# Antibody substitutions against a Bacillus DUF6973 domain-containing protein

Target, a DUF6973 domain-containing protein from Bacillus: MNMAKAYYPSSTHNGKGDAFRHSYWNALMCKSIGCSNAKIVADNHERYNPGPQKEHDMDYYNNQKGRDMYQWRVHNGWSVSPQAMADNLRQDIRNGLLKYISYQYDSNGSLWWTNQ

Starting antibody Fv, numbered sequentially along each chain: VH: DVQLQESGPSLVKPSQTLSLTCSVTGDSITDDFWSWIRKFPGNRLEYMGFVLTEDEADYNPSLKSRISITRDTSKNQYYLDLNSVTTEDTATYYCANVGGEYWGQGTLVTVSA VL: DIVLTQSPATLSVTPGNSVSLSCRASQSVSSYLHWYQQKSHESPRLLIKYATTLMSGIPSRFSGSGSGTDFTLSINSVETEDFGMYFCQQANKLPFTFGGGTKLEIK

The predicted pose of the binder on its target:
């Protein structure tokens, strides 16, 4: 997503920009095709794409958090515009509600909360 | 103001690939999901599929072996490629966002020898 | 695929009268049912989303009702600009599907 690069320009693969990208993509999908279909599509992506289990675990988690944020905004009657959802997710990342992989201390990477 | 416009050939020969472009203005294509829909003679509409990312799309199973939908974020465009066309693929082709709020004007594509 | 059956195929009405258009799904689509209008030589125009939500800029004489398998688009006091084709679309299960349409024409 272009927003992910704008907001997290120094983020690497599996970093906080990826956390934003996955959660935002799922929120947009909920808006466009409904959260049930969004989950099916996102889970199919993870199931049929090769990669380390740690990356899949991160992506499943962040995908769900994007869908949860969408449903929460709908429940509260708040805007679901792309910008409003992006702002919410940036705050969620600052508050440590999503996960990313850091290579800072482990060349194979380890899961971290986005506020670490 | 979001606007969509289809472009491509109006005549394609059987067995060739039908290739269309949708140009999107007024919004970034990364902020929504974008589909192709066709209307056959007789007013039957078919939802063909929609692009998810540069590498992924969701396709109507009836077309899955012949269809490719892709996007180019730098041009703010997305594309339809339909392989091995027959006269039964003659239709008006529309680009639209998945939610149905924005539609192109439609382009008639005739498949004929 | 979920089949949507629209009835009647053609509906003739004198302007000023009210009409109801039916859309029936082969299995439940919950409330994920949209209504479009398409006039000659134009693209479809989204009227109602999620069975009942009137889109911005659509006249209040249009309304939608129903859930599950049976849905209705109502037009109170039809105006001359309302003549054309009306399609329902389900958005509950991929692939999304459309009904065969109802032609609304002047009596």
């Amino acid at each position: 997503m272009n927003m992910a690069k704008a907001y997290y320009p120094s983020s690497t693969h599996n970093g906080k920009g990826d956390a934003f990208r996955h959660s935002y993509w799922n929120a947009l999908m909920c808006k466009s095709i409904g959260c049930s279909n969004a989950k099916i599509v996102a889970d199919n992506h993870e199931r049929y794409n090769p990669g380390p289990q740690k990356e899949h675990d991160m992506d499943y988690y962040n995908n769900q958090k994007g869908r949860d944020m969408y449903q929460w905004r709908v429940h509260n009657g708040w805007s679901v515009s792309p910008q409003a959802m992006a702002d919410n997710l940036r705050q969620d990342i600052r508050n440590g509600l999503l996960k990313y992989i850091s290579y800072q201390y482990d060349s194979n990477g380890s899961l971290w909360w986005t506020n670490q | 103001d979001v606007q969509l416009q289809e472009s491509g050939p109006s005549l394609v020969k059987p067995s060739q690939t039908l290739s269309l472009t949708c140009s999107v203005t007024g919004d970034s294509i990364t902020d929504d999901f974008w589909s192709w829909i066709r209307k056959f003679p007789g007013n039957r509409l078919e939802y063909m599929g929609f692009v998810l990312t540069e590498d992924e799309a969701d396709y109507n199973p009836s077309l899955k072996s012949r269809i490719s939908i892709t996007r180019d974020t730098s041009k703010n465009q997305y594309y339809l490629d339909l392989n091995s066309v027959t006269t039964e693929d003659t239709a008006t082709y529309y680009c639209a966002n998945v939610g149905g709020e924005y539609w192109g004007q439609g382009t008639l594509v005739t498949v004929s020898a | 695929d979920i089949v949507l059956t629209q009835s009647p195929a053609t509906l003739s009405v004198t302007p000023g009268n009210s009409v109801s258009l039916s859309c029936r799904a082969s299995q439940s689509v919950s409330s994920y049912l949209h209504w479009y209008q398409q006039k000659s030589h134009e693209s479809p125009r989204l009227l109602i989303k999620y069975a009942t939500t009137l889109m911005s800029g659509i006249p209040s004489r249009f309304s939608g009702s129903g859930s599950g398998t049976d849905f209705t688009l109502s037009i109170n006091s039809v105006e001359t600009e309302d003549f054309g084709m009306y399609f329902c679309q389900q958005a509950n299960k991929l692939p999304f599907t459309f009904g065969g349409g109802t032609k609304l024409e002047i009596k």

All structures and effects described here were predicted by computation and judged at the binding interface, not measured.

## VH F50L + VH E56I + VH V98Y

This mutant was predicted to impair binding severely. In the starting design, VH F50 and E56 in CDR-H2 had met target I33 and H45, respectively, while VH V98 in CDR-H3 rested against target S32. Isoleucine cannot make the glutamate's hydrogen bond to H45, and tyrosine needs more room than valine. Either could have mattered, but the mutant could not be placed reliably.

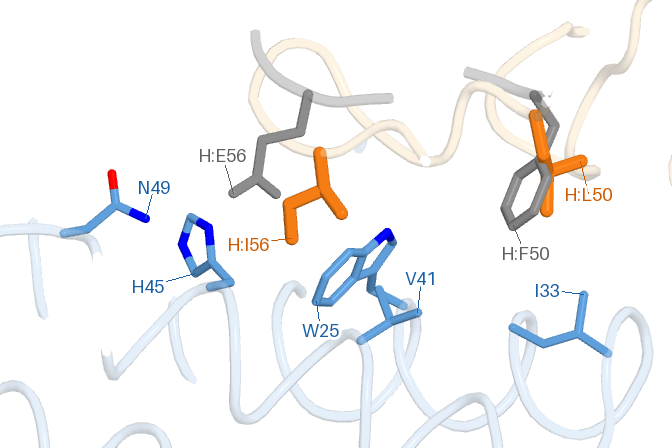
VH E56I and F50L overlaid on the earlier pose near target W25, I33, V41 and H45, with old side chains gray, new ones orange and target residues blue. Dashes in these pictures mark polar contacts in a single prediction; the description keeps to bonds found in a majority of the models.

## VH L52S + VL T52S + VL M55A

The predicted effect was strongly negative, leaving no dependable binding geometry. Neither VL position, both in CDR-L2, had consistently touched the target. VH L52 in CDR-H2 had lain against target W25 and V41, so putting a small polar serine on that hydrophobic surface was the likeliest cause.

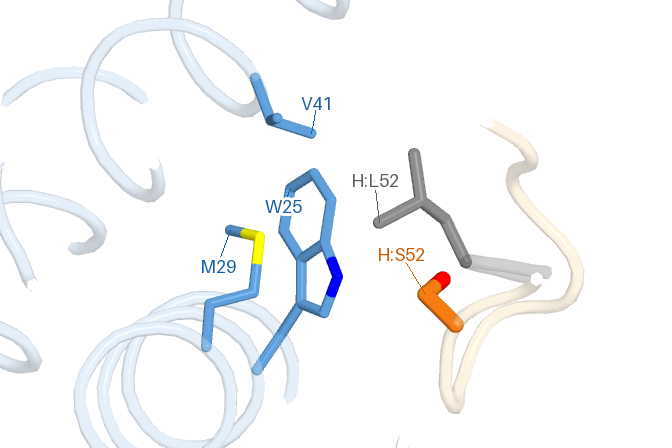
VH L52S beside target W25, M29 and V41.

## VH T30D + VH D32L + VL F96T

This combination underperformed badly in silico, and its orientation was uncertain. In CDR-H1, VH T30 had only grazed target M1 and L28, but VH D32 had hydrogen-bonded to target S32, which a leucine side chain cannot do. Threonine also offered less nonpolar surface where VL F96 in CDR-L3 had covered target I33.

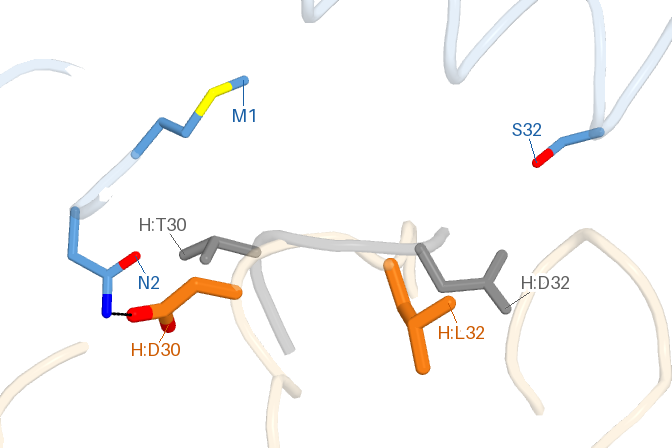
VH T30D and D32L near target M1, N2 and S32.

## VH D31N + VH E56Y + VL N92K

These substitutions were predicted to improve binding, and the mutant became the best design so far. VH Y56 gave up the glutamate's hydrogen bond to target H45, but lay across target W25, V41 and H45 and hydrogen-bonded to the V41 backbone. A broad ring with a polar tip plausibly suited that patch, though it was not tested alone.

VH N31 stayed against target P82 but lost the aspartate's hydrogen bond to target Y24. VL K92 in CDR-L3 kept a backbone hydrogen bond to target N37.

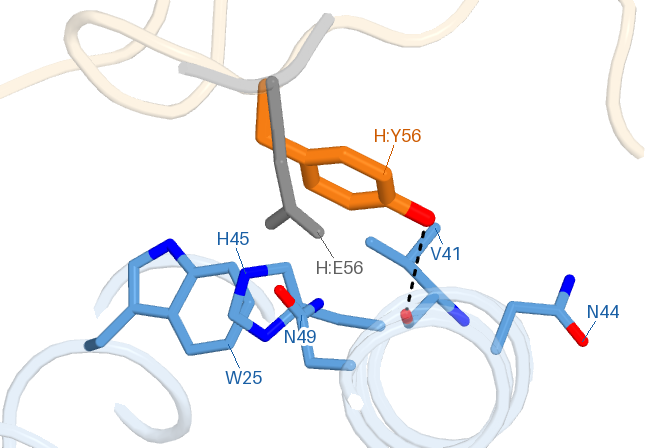
VH E56Y among target W25, V41, N44 and H45.

## VH N31S + VH F50I + VL L94F

Predicted binding was heavily impaired relative to the new best design. VH N31 had touched target P82, VH F50 target I33, and VL L94 in CDR-L3 target N37. Shrinking the first two side chains and enlarging the third may have spoiled the fit, but no trustworthy complex emerged to show how.

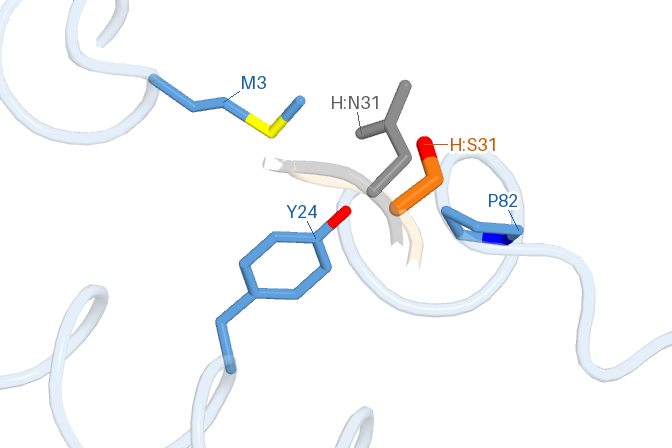
VH N31S near target M3, Y24 and P82.

## VH Y56Q + VL A91Q + VL K93Y

This mutant underperformed in silico. VH Q56 retained target H45 but lost the tyrosine's contacts with target W25 and V41. VH F33 also let go of target S32, and VH F50 of target I33.

In CDR-L3, VL Q91 gained a backbone hydrogen bond to target N37, while VL Y93 merely brushed N37, as the lysine had. The lost nonpolar contact probably outweighed that new bond.

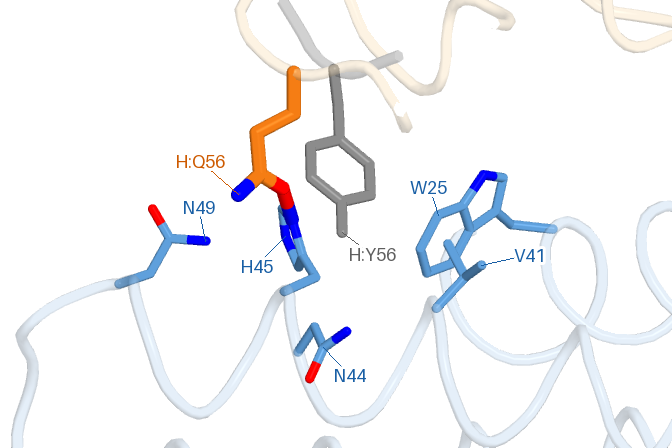
VH Y56Q beside target W25, V41 and H45.

## VH D32Q + VH T53G + VL L94G

Here the predicted effect was sharply negative, with no reliable placement on the target. The glycines removed the side chains of VH T53 in CDR-H2 and VL L94, which had rested on target W25 and N37, respectively, and may have loosened both loops. Glutamine was also longer than VH D32, possibly disturbing the hydrogen bond to target S32.

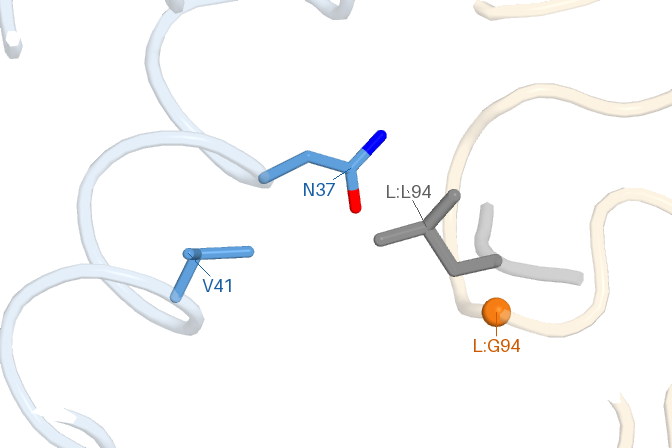
VL L94G near target N37 and V41.

## VH F33S + VH Y56Q + VL A91Y

The mutant fell far behind in silico, and its binding mode was unresolved. VH F33 in CDR-H1 had spanned target W25, L28, M29 and S32, a largely hydrophobic helical surface that serine could hardly cover. The VH Y56 ring went too, while VL A91, only just reaching target I33 and N37, became a bulky tyrosine that may not have fitted.

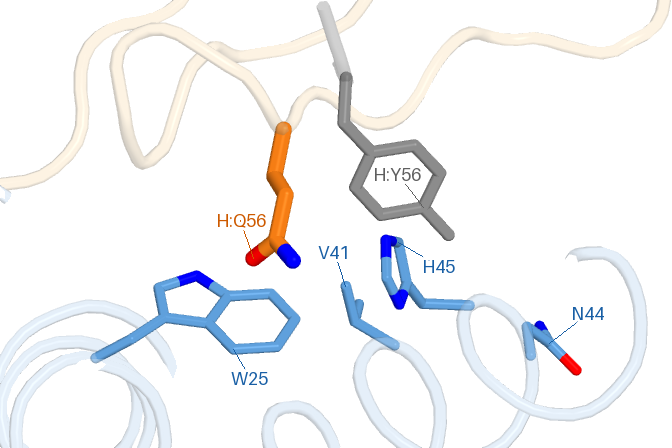
VH Y56Q near target W25, V41, N44 and H45.

## VH L52S + VH Y56E + VL K92N

This set was predicted to impair binding greatly and gave no credible complex. VH 56 and VL 92 returned to their starting residues, the latter having bonded to target N37 as either asparagine or lysine. Suspicion therefore fell on losing both VH L52 and Y56, which together had covered target W25, M29, V41 and H45.

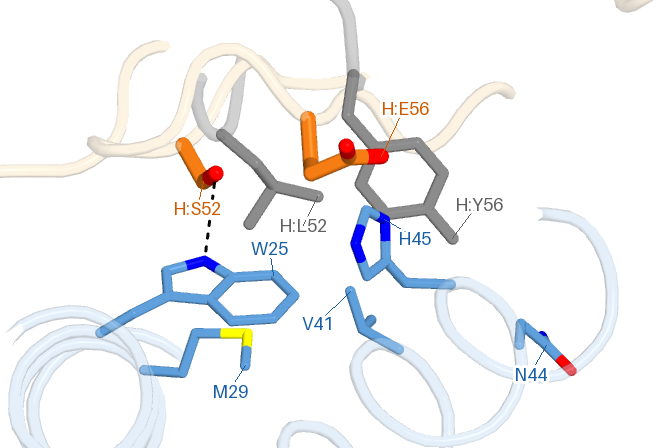
VH Y56E and L52S around target W25, M29, V41 and H45.

## VH L52V + VH G99T + VL A91S

This mutant outperformed the best design so far in silico and replaced it. VH V52, smaller but still hydrophobic, kept the leucine's contacts with target W25, M29 and V41. VH T99 in CDR-H3 reached target S32, where glycine had made no lasting contact, and VL S91 added a backbone hydrogen bond to target N37.

VH D58 also met target V41, although VH Y56 slipped off target W25. The gain plausibly came from adding contacts with little extra bulk.

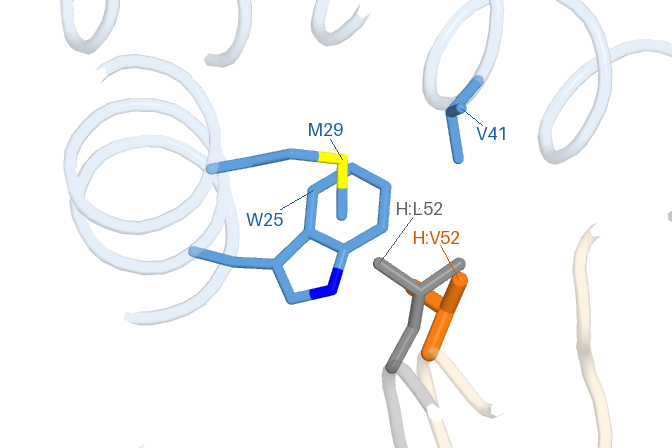
VH L52V against target W25, M29 and V41.

## VH V52W + VH T53F + VH D55F

The predicted effect of these CDR-H2 substitutions was strongly negative. VH W52 kept target M29 and V41 but traded target W25 for H45. VH F53 settled against W25, which threonine had only skimmed, and VH 55 stayed clear of the target. VH Y56 lost a hydrogen bond it had been making to the target H45 backbone, suggesting that the large rings crowded the loop.

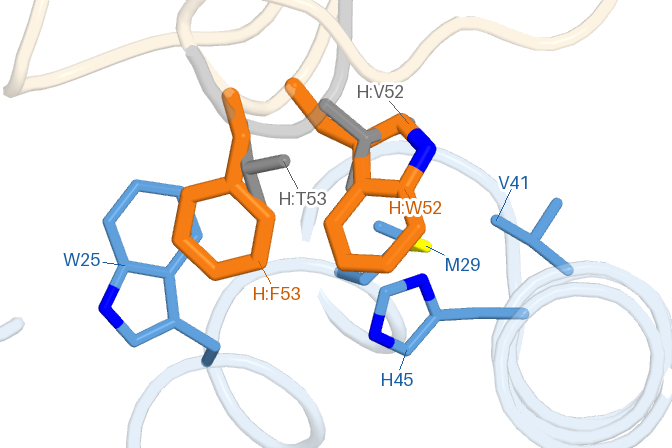
VH V52W and T53F beside target W25, M29, V41 and H45.

## VH F50R + VH D55E + VL K92Q

Predicted binding was severely impaired, and the antibody's position was uncertain. VH D55 had made no stable target contact, and VL K92 had bonded to target N37 through backbone, which glutamine could in principle preserve. The likelier problem was a charged arginine where VH F50 had met hydrophobic target I33.

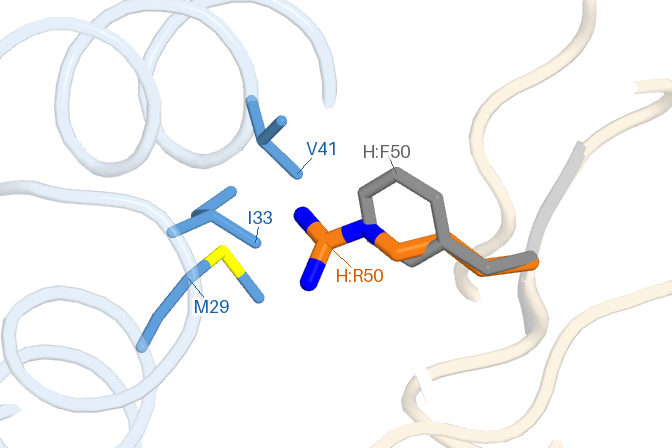
VH F50R overlaid on the earlier pose near target M29, I33 and V41.

## VH E54D + VH D58V + VL F96L

The predicted effect was positive, and all three substitutions were carried forward. In CDR-H2, VH 54 remained off the target, while VH V58 replaced a carboxylate against target V41 with a better-matched nonpolar group. VH N31 also gained a hydrogen bond to target Y24.

However, VL L96 only grazed target I33, VH F50 lost contact with I33, and VL L94 left target N37. The contacts thus explained the improvement only partly.

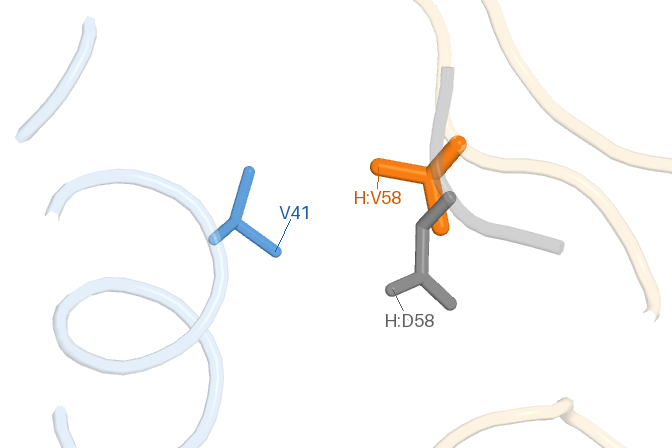
VH D58V beside target V41.

## VH N31D + VH D54E + VH Y56E

Restoring these starting residues was predicted to impair binding. VH D31 kept the hydrogen bond to target Y24 and added target P82, VH E54 stayed out of contact, and VH F50 regained target I33. VH E56 touched and hydrogen-bonded to target H45, but lacked the tyrosine's contact with target V41 and its bonds to the backbone of both residues, probably the main cost.

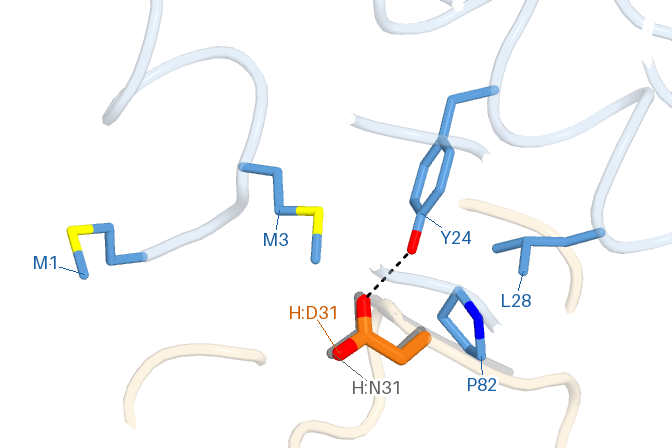
VH N31D near target Y24, L28 and P82.

## VH T30V + VH F33D + VH Y56F

This mutant underperformed by a wide margin in silico. VH V30 touched target M1 but lost the threonine's hydrogen bond to its backbone. VH D33 bonded to target S32, abandoning target W25, L28 and M29. VH F56 contacted target W25, V41 and H45 but, lacking a hydroxyl, made no bonds to their backbone.

New contacts from VH F50 to target I33 and VH V98 to target S32 did not compensate. Both the uncovered hydrophobic patch and the missing hydroxyls may have contributed.

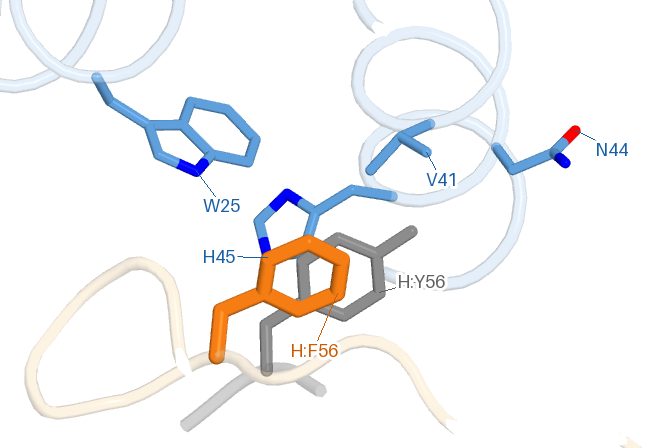
VH Y56F among target W25, V41, N44 and H45.

## What the predictions favored

The best design overall carried VH D31N + L52V + E54D + E56Y + D58V + G99T and VL A91S + N92K + F96L. Its predicted binding was far better than that of the starting design, with moderate confidence in the modelled interface.

Final sequences: VH: DVQLQESGPSLVKPSQTLSLTCSVTGDSITNDFWSWIRKFPGNRLEYMGFVVTDDYAVYNPSLKSRISITRDTSKNQYYLDLNSVTTEDTATYYCANVTGEYWGQGTLVTVSA VL: DIVLTQSPATLSVTPGNSVSLSCRASQSVSSYLHWYQQKSHESPRLLIKYATTLMSGIPSRFSGSGSGTDFTLSINSVETEDFGMYFCQQSKKLPLTFGGGTKLEIK

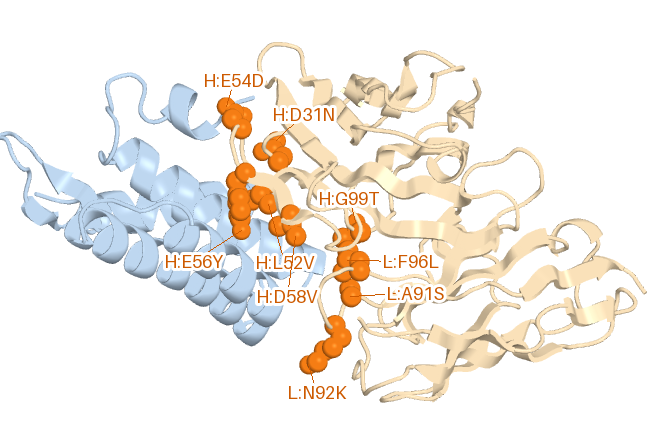
The final complex, with the target pale blue, the antibody pale orange and side chains that differ from the start as orange spheres.

Since substitutions always came in groups, preferences at single positions remained inferences. The predictions favored nonpolar cover for the target's helices: an aromatic VH F33 over target W25, L28 and M29, a compact aliphatic VH V52 against W25 and M29, and VH V58 against target V41. At VH 56 they favored tyrosine, combining ring contact with hydrogen bonds to the backbone of target V41 and H45.

Around that core, small polar residues suited the site: VH T30 and N31 bonded to target M1 and Y24, VH T53 and T99 touched target W25 and S32, and VL S91 joined K92 in backbone bonds to target N37. VH S28 and V98 added contact with target M1 and I33.

The predictions argued against small polar or acidic residues at VH 33, serine or tryptophan at VH 52, and giving up VH Y56. Every mutant replacing VH D32, VH F50 or VL L94 also fared much worse, so these were best left alone despite making no steady target contact in the final model.